Substitutions in a nanobody directed at an Actinomycetota anti-sigma factor antagonist

The starting design is a 121-residue nanobody modelled against an anti-sigma factor antagonist from an Actinomycetota bacterium. All structures and binding effects described here are computed rather than measured.

Target sequence: MPWADDIAIFCQGRAMELDVSSRVGGSGARVNILRCSGNLDLETVDIFTGAALPLLETDGKPLIVDLSGVSFIDSMGLSGLIAALSHAREVELGLDLVVNTERVSRLLSLTGVDVLMPIHESLQGALASN

Starting nanobody: QVQLVESGGGLVQAGGSLRLSCAASGFIFSEARAAWYRQAPGKEREWVAAITSKGGIIRYADSVKGRFTISRDNAKNTVYLQMNSLKPEDTAVYYCNVVEFDGSGRQKWYWGQGTQVTVSA

Predicted complex (target, then binder):
Amino acid sequence: MPWADDIAIFCQGRAMELDVSSRVGGSGARVNILRCSGNLDLETVDIFTGAALPLLETDGKPLIVDLSGVSFIDSMGLSGLIAALSHAREVELGLDLVVNTERVSRLLSLTGVDVLMPIHESLQGALASN
Amino acid sequence: QVQLVESGGGLVQAGGSLRLSCAASGFIFSEARAAWYRQAPGKEREWVAAITSKGGIIRYADSVKGRFTISRDNAKNTVYLQMNSLKPEDTAVYYCNVVEFDGSGRQKWYWGQGTQVTVSA
Repeated sequence: MPWADDIAIFCQGRAMELDVSSRVGGSGARVNILRCSGNLDLETVDIFTGAALPLLETDGKPLIVDLSGVSFIDSMGLSGLIAALSHAREVELGLDLVVNTERVSRLLSLTGVDVLMPIHESLQGALASN
Repeated sequence: QVQLVESGGGLVQAGGSLRLSCAASGFIFSEARAAWYRQAPGKEREWVAAITSKGGIIRYADSVKGRFTISRDNAKNTVYLQMNSLKPEDTAVYYCNVVEFDGSGRQKWYWGQGTQVTVSA
């Protein structure tokens, strides 16, 4: 009985907060937006994938992961982004990132994530591509 | 030049069936995701069904599961939507959609001009 799924996200308080919404993208179709705030690391990566993977499964909508509120990502957090990408590729849906901080952008560049999936400086840019 | 041409729409009584086709040209269809969307008057375009480039994964909106079947024939560059047990709520313009991905995951979205489906009570 997973009645605590949303409560668990909010009860962790300082670890990670997630917000799910949707908007019409540049293609004219709706796109899911997962906005992440806080840390994306060993302690939070399962919360992230638990939200991201279902959004790619049942709705037929591409996903924008907005990392503008993320202050820290470690190697376990990066593995969560790669897991989301692997699922998106399997179902052939788009996965785009929004990153507007230099620190996170540089980390994604150094680790090669920016070669694997599109990265945008703003949500508007990501929506235009979808 | 990419072209998507839908056919098979029309007027049908509730409970009836229609089969939509979408003929694709101008790109490598066998490497692209195909989907059907629909738009009723005054509503936003909504996803109906999708099929991966090789046909290995098929997904449906909850509102059409069990009634609609998407399929593709990559040798004919065509995607189909078999619509059974039609309801007045299915009345809409149906759009064929194809999405190509490049090596970095960038998407190019292509749309047909749509075919009208009208289901009378």

Numbering is sequential along each chain, without an antibody scheme. The binder's R33 (CDR1), T52, S53 and I57 (CDR2) and F101 (CDR3) gather around target residues E90 to G94. Its framework residues Y37, W47 and W111 rest on target A29, D59 and G60, while E44 and R59 form salt bridges with target R30 and E57, respectively. Below, substitutions are in the binder, and each candidate is made from and compared with the best design so far.

1. T52K and S53Y alter CDR2, where T52 packs against target V91 and E92 and S53 hydrogen-bonds to E92. The pair is predicted to weaken affinity greatly. No reliable pose emerges. The larger side chains probably crowd the target loop, and tyrosine cannot place a hydroxyl where serine does.

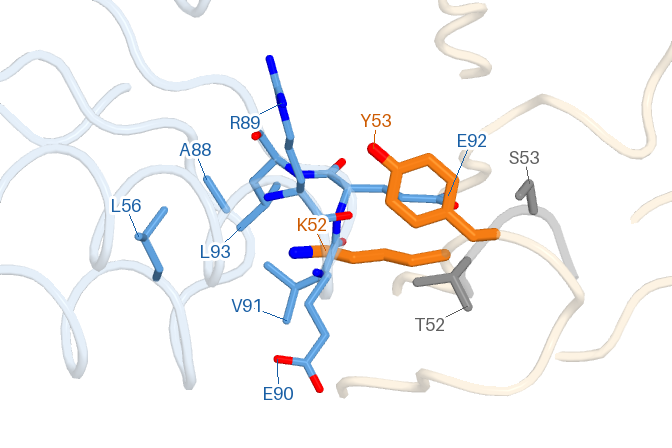
T52K and S53Y, overlaid on the earlier pose near target V91 and E92, with old side chains gray, new ones orange and target residues blue. Dashes in these pictures mark polar contacts in a single prediction; only those that persist from model to model count as bonds in the text.

2. R33S and T52R remove an arginine that hydrogen-bonds to the backbone of target E92 and lies against E92 and L93, and add one at the threonine touching V91 and E92. With both in place, the binder is expected to fall far short of the best design so far. Its placement is uncertain, which suggests that charge at position 52 cannot replace the reach of R33.

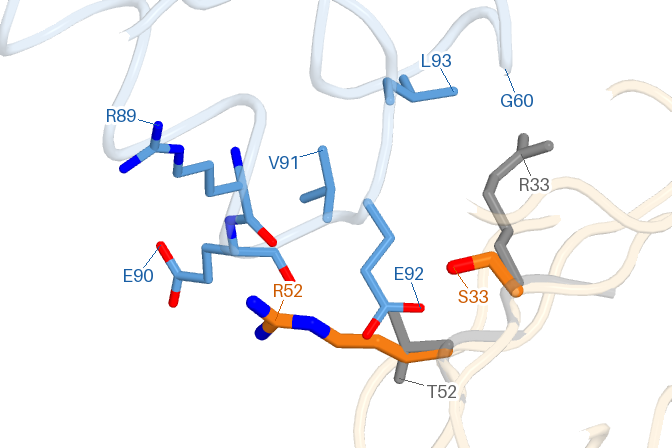
R33S and T52R, overlaid on the earlier pose near target V91, E92 and L93.

3. F101R and R106Y change two CDR3 residues: F101 rests on target E92, L93 and G94, and R106 grazes target P118. Bearing these substitutions, the binder has about the same predicted strength, and neither is kept. R101 exchanges packing for a hydrogen bond to the backbone of target L93, while Y106 settles against P118. The gains and losses may cancel.

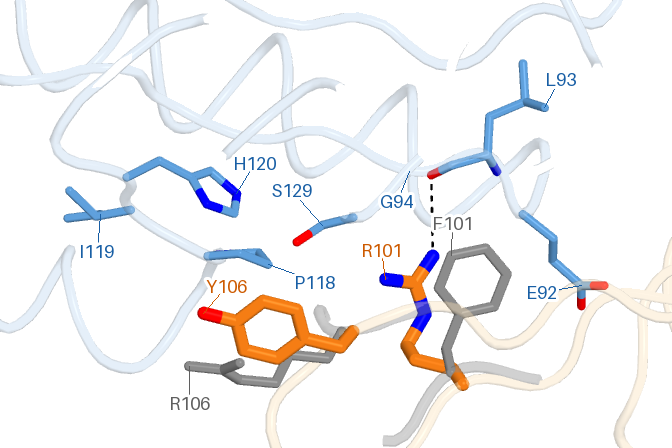
F101R and R106Y with target E92, L93, G94 and P118.

4. S104R and Q107K also lie in CDR3. S104 skims target V115 to P118, and Q107 touches target G94 and hydrogen-bonds to N130. The pair improves predicted affinity, and both are carried forward. K107 retains the bond to N130 and forms a salt bridge with target D96, whereas R104 makes only glancing contact. The new charge pair is the likeliest explanation, though it is not tested alone.

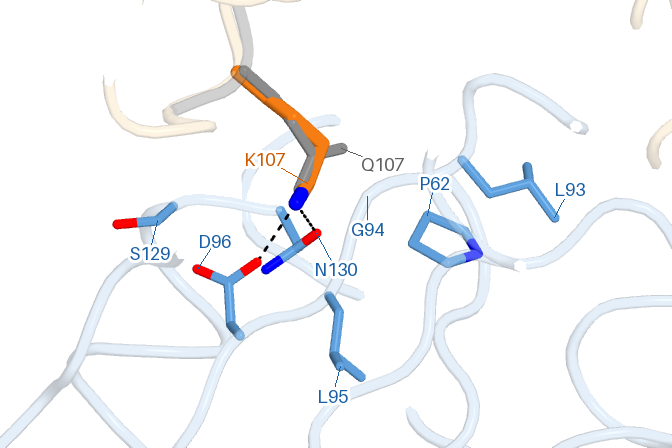
Q107K with target G94, D96 and N130.

5. T52N and G105M replace the threonine against target V91 and E92 and a CDR3 glycine that brushes target P118. This candidate is computed to perform far below the best design so far. N52 keeps E92 but loses V91, and M105 gains no firm contact. Asparagine lacks the methyl group that may suit the valine, and losing glycine could also strain CDR3.

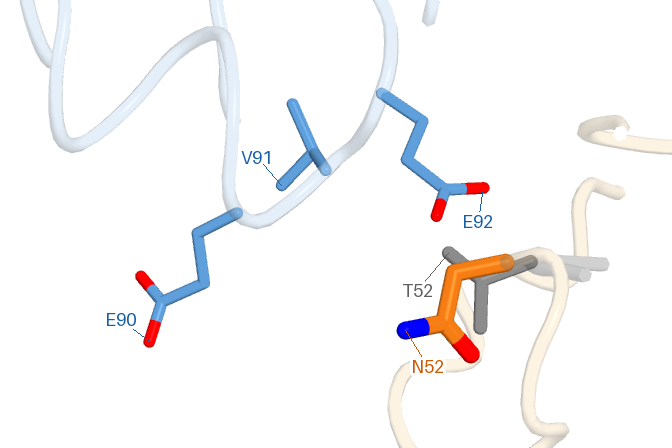
T52N with target E90, V91 and E92.

6. T52G and I57L strip the side chain touching target V91 and E92 and reshape the one lying on E90 and V91. The binder is predicted to bind less strongly. G52 hardly reaches E92, and L57 shifts to V91 and E92. Binder R59 gains contacts with target G60 and V91, but R33 loses its bond to E92 and W47 leaves G60. The rearrangement appears to compensate incompletely for the missing threonine.

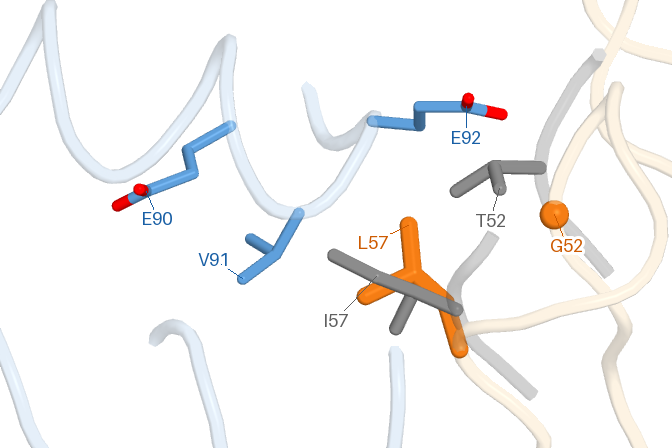
T52G and I57L with target E90, V91 and E92.

7. R104G and W109T shorten two CDR3 residues. R104 only skirts target V115 to P118, while W109 covers target S27, A29, P62 and N130. Predicted affinity weakens. G104 remains peripheral, T109 has no lasting contact, and binder W111 trades its hydrogen bond to the backbone of target S27 for packing. Loss of the broad indole surface is the more plausible cause.

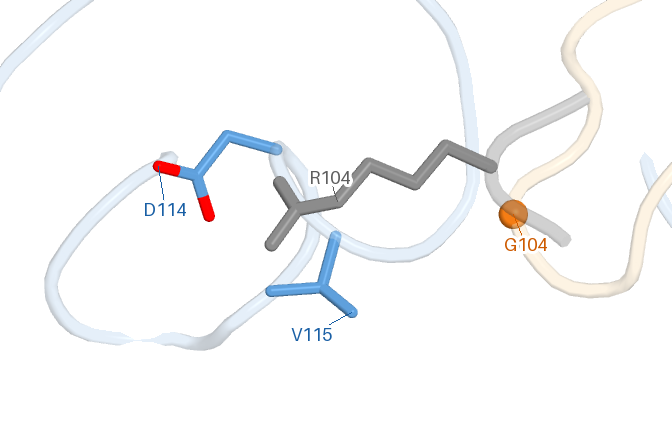
R104G with target D114 and V115.

8. R59K and W109N affect the CDR2 arginine bonded to the backbone of target E57 and the tryptophan spanning S27, A29, P62 and N130. With these in place, the modelled binder greatly underperforms the best design so far. K59 preserves the backbone bond, but N109 barely reaches S27. Binder W111 again loses its hydrogen bond, although R45 now engages target S27 and A29. A small polar residue seems a poor substitute for the tryptophan.

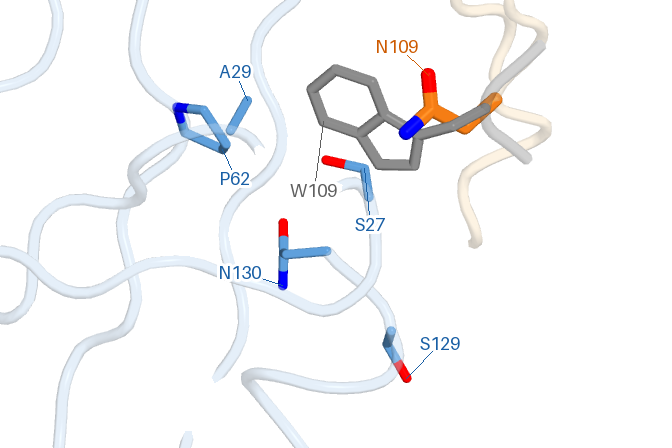
W109N with target S27, A29, P62 and N130.

9. R33V and F101Q replace the arginine bonded to the backbone of target E92 and the phenylalanine lying along E92 to G94. Binding is predicted to be much weaker, and the complex has no dependable arrangement. Valine offers no side-chain hydrogen bond and glutamine no ring, so the target loop probably loses two supports together.

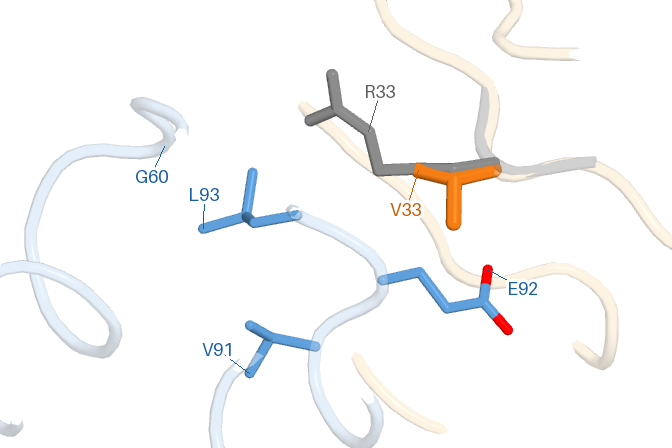
R33V, overlaid on the earlier pose near target G60, V91, E92 and L93.

10. R33Y and G103V change the same arginine at target E92 and a CDR3 glycine in slight contact with target V115. The pair sharply lowers computed affinity, leaving the pose unresolved. A rigid, neutral ring may be unable to reach backbone oxygens as arginine does, and a branched valine could restrict CDR3.

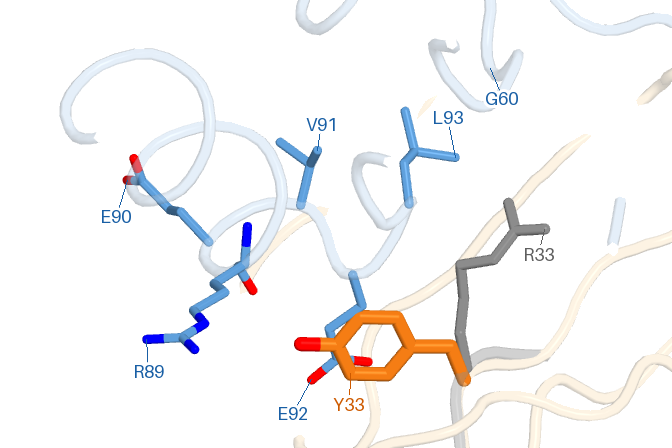
R33Y, overlaid on the earlier pose near target G60, V91, E92 and L93.

11. G103D and R106Y replace residues that lightly touch target V115 and P118, respectively. The candidate is predicted to outperform the best design so far, and both substitutions are retained. Y106 packs against P118, a favorable pairing of an aromatic ring with proline. D103 stays marginal, but binder R104 now rests on V115. Since R106Y brings no net gain alongside F101R in candidate 3, its effect may depend on the accompanying change.

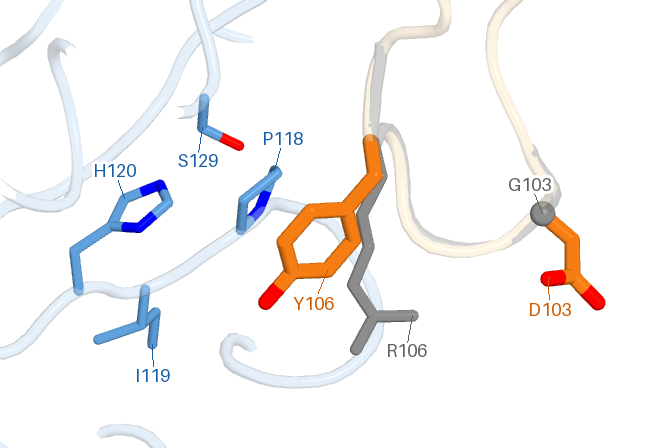
G103D and R106Y with target P118, I119 and H120.

12. A34M in CDR1 and V99T in CDR3 alter residues with no persistent target contact. Bearing them, the binder is expected to bind more strongly, and both are kept. Neither new side chain engages the target. Binder W109 shifts from target A29 and P62 toward G26 and S129, and R104 stops packing on V115. An indirect adjustment of the loops is possible, but the contacts do not explain the gain.

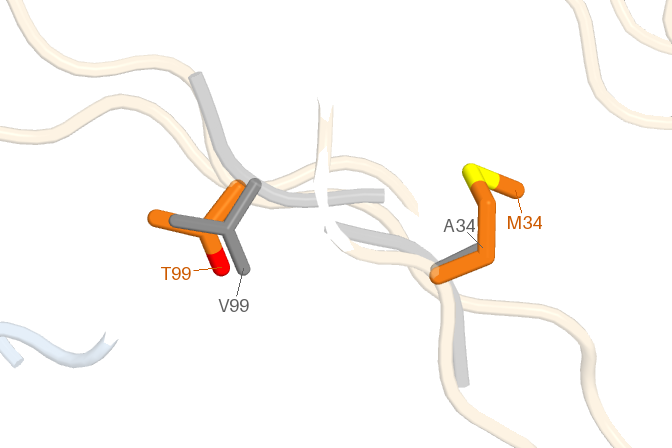
A34M and V99T, with no target residue close enough to be drawn.

13. K107Y and W109L replace the lysine paired with target D96 and the tryptophan now against target G26, S27, S129 and N130. Predicted affinity drops steeply, and no convincing pose is found. Tyrosine cannot form the salt bridge and leucine covers less surface, so both may contribute.

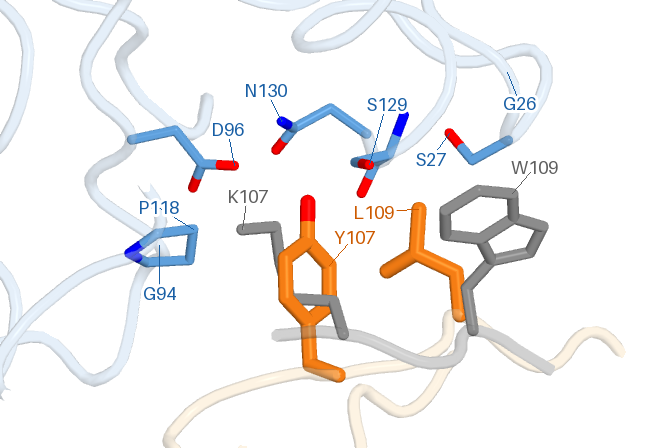
K107Y and W109L, overlaid on the earlier pose near target G26, S27, D96 and N130.

14. R104G and Y106N remove an arginine that now hydrogen-bonds to the backbone of target D114 and the ring on target P118. The candidate is modelled to trail the best design so far by a wide margin. Both new residues only graze the target, and binder W109 slips from G26 and S129 back to P62. CDR3 probably loses its hold on this edge of the site.

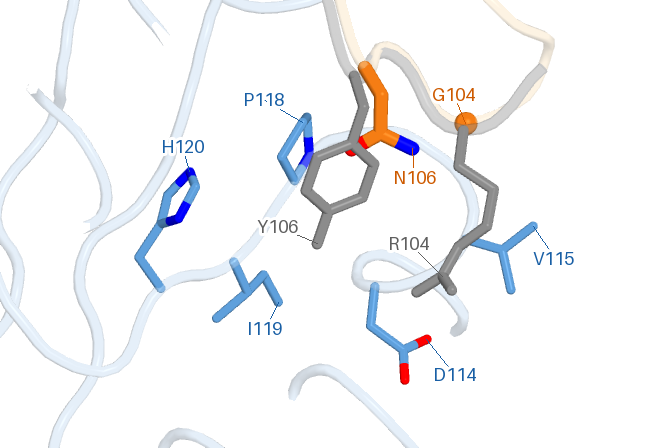
R104G and Y106N with target D114, V115 and P118.

15. R33K and F101L conserve charge and hydrophobicity, respectively. R33 now bonds to the backbones of target G60 and V91 and lies against E92 and L93, while F101 covers E92 to G94. The binder is predicted to bind far less strongly. K33 retains only packing on E92, and L101 scarcely meets L93 and G94. Binder R59 gains contacts with target V91 and L93, but W109 loses G26 and S129. Arginine's multiple hydrogen-bond donors and phenylalanine's flat ring seem to matter beyond general residue class.

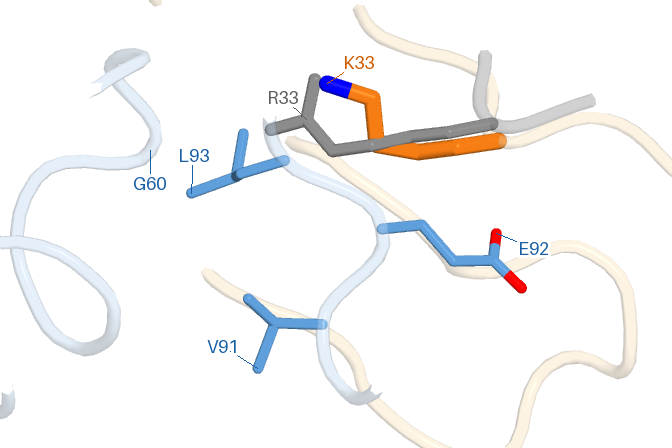
R33K with target G60, V91, E92 and L93.

16. R33N and S53K replace the arginine linking target G60 and V91 and the serine bonded to target E92. The pair greatly weakens predicted affinity, and the binder cannot be placed with confidence. Asparagine is probably too short to make the link, and lysine may be too long for the serine's site despite the nearby negative charge.

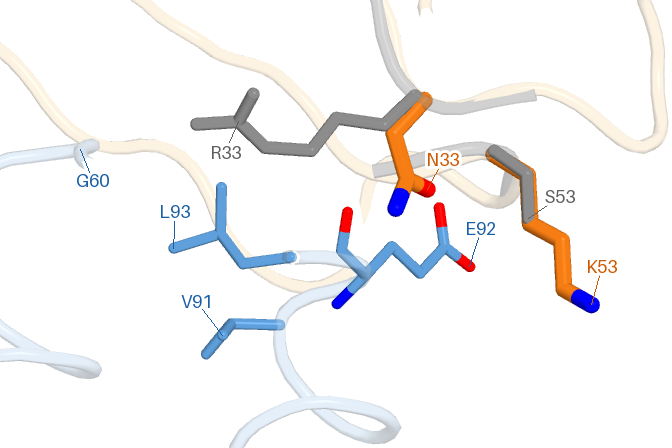
R33N and S53K, overlaid on the earlier pose near target G60, V91 and E92.

17. I57E and Y106D put carboxylates where the binder packs against target E90 and V91 and against P118. The computed result is far below the best design so far, with no trustworthy pose. Both positions lose nonpolar surface, and binder E57 may be repelled by target E90 and E92.

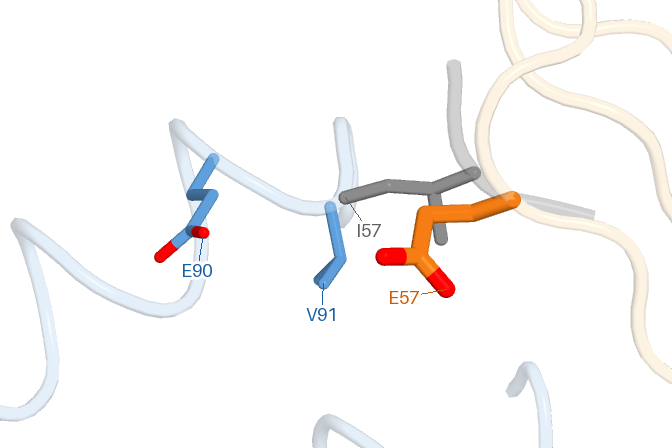
I57E, overlaid on the earlier pose near target E90 and V91.

The best design overall is candidate 12, carrying A34M, V99T, G103D, S104R, R106Y and Q107K. Its modelled interface is confident, and it is predicted to bind far better than the starting design.

Final nanobody: QVQLVESGGGLVQAGGSLRLSCAASGFIFSEARMAWYRQAPGKEREWVAAITSKGGIIRYADSVKGRFTISRDNAKNTVYLQMNSLKPEDTAVYYCNVTEFDDRGYKKWYWGQGTQVTVSA

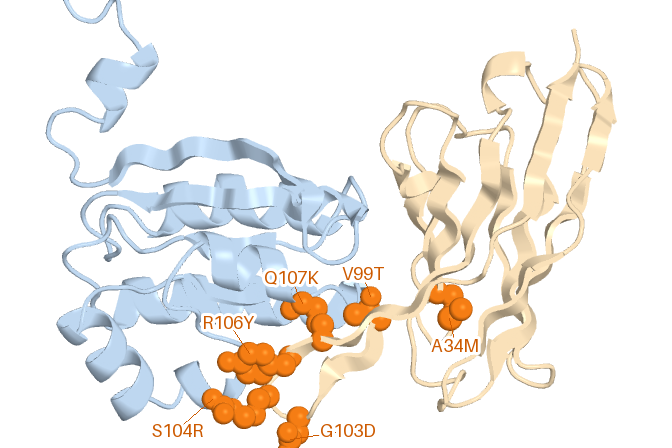
The final complex, with the target pale blue, the binder pale orange and the side chains that differ from the start as orange spheres.

The predictions favor a binder that preserves its fit around target E90 to G94. This means arginine at 33 to reach backbone oxygens, small hydroxyl-bearing residues at 52 and 53, and a nonpolar side chain at 57. Phenylalanine suits 101, although arginine is tolerated there alongside R106Y. Elsewhere in CDR3, they favor arginine at 104 near target D114, an aromatic ring at 106 on P118, lysine at 107 opposite D96, and tryptophan at 109 between the target's S27 loop and its C-terminus. The framework contacts of Y37, E44, W47 and W111 remain in the final model but are untested.

The predictions disfavor replacing R33, even with lysine, enlarging positions 52 and 53, shrinking W109, and putting acidic residues on the packing sites at 57 and 106. Because every candidate carries two substitutions, these preferences for individual positions remain inferences.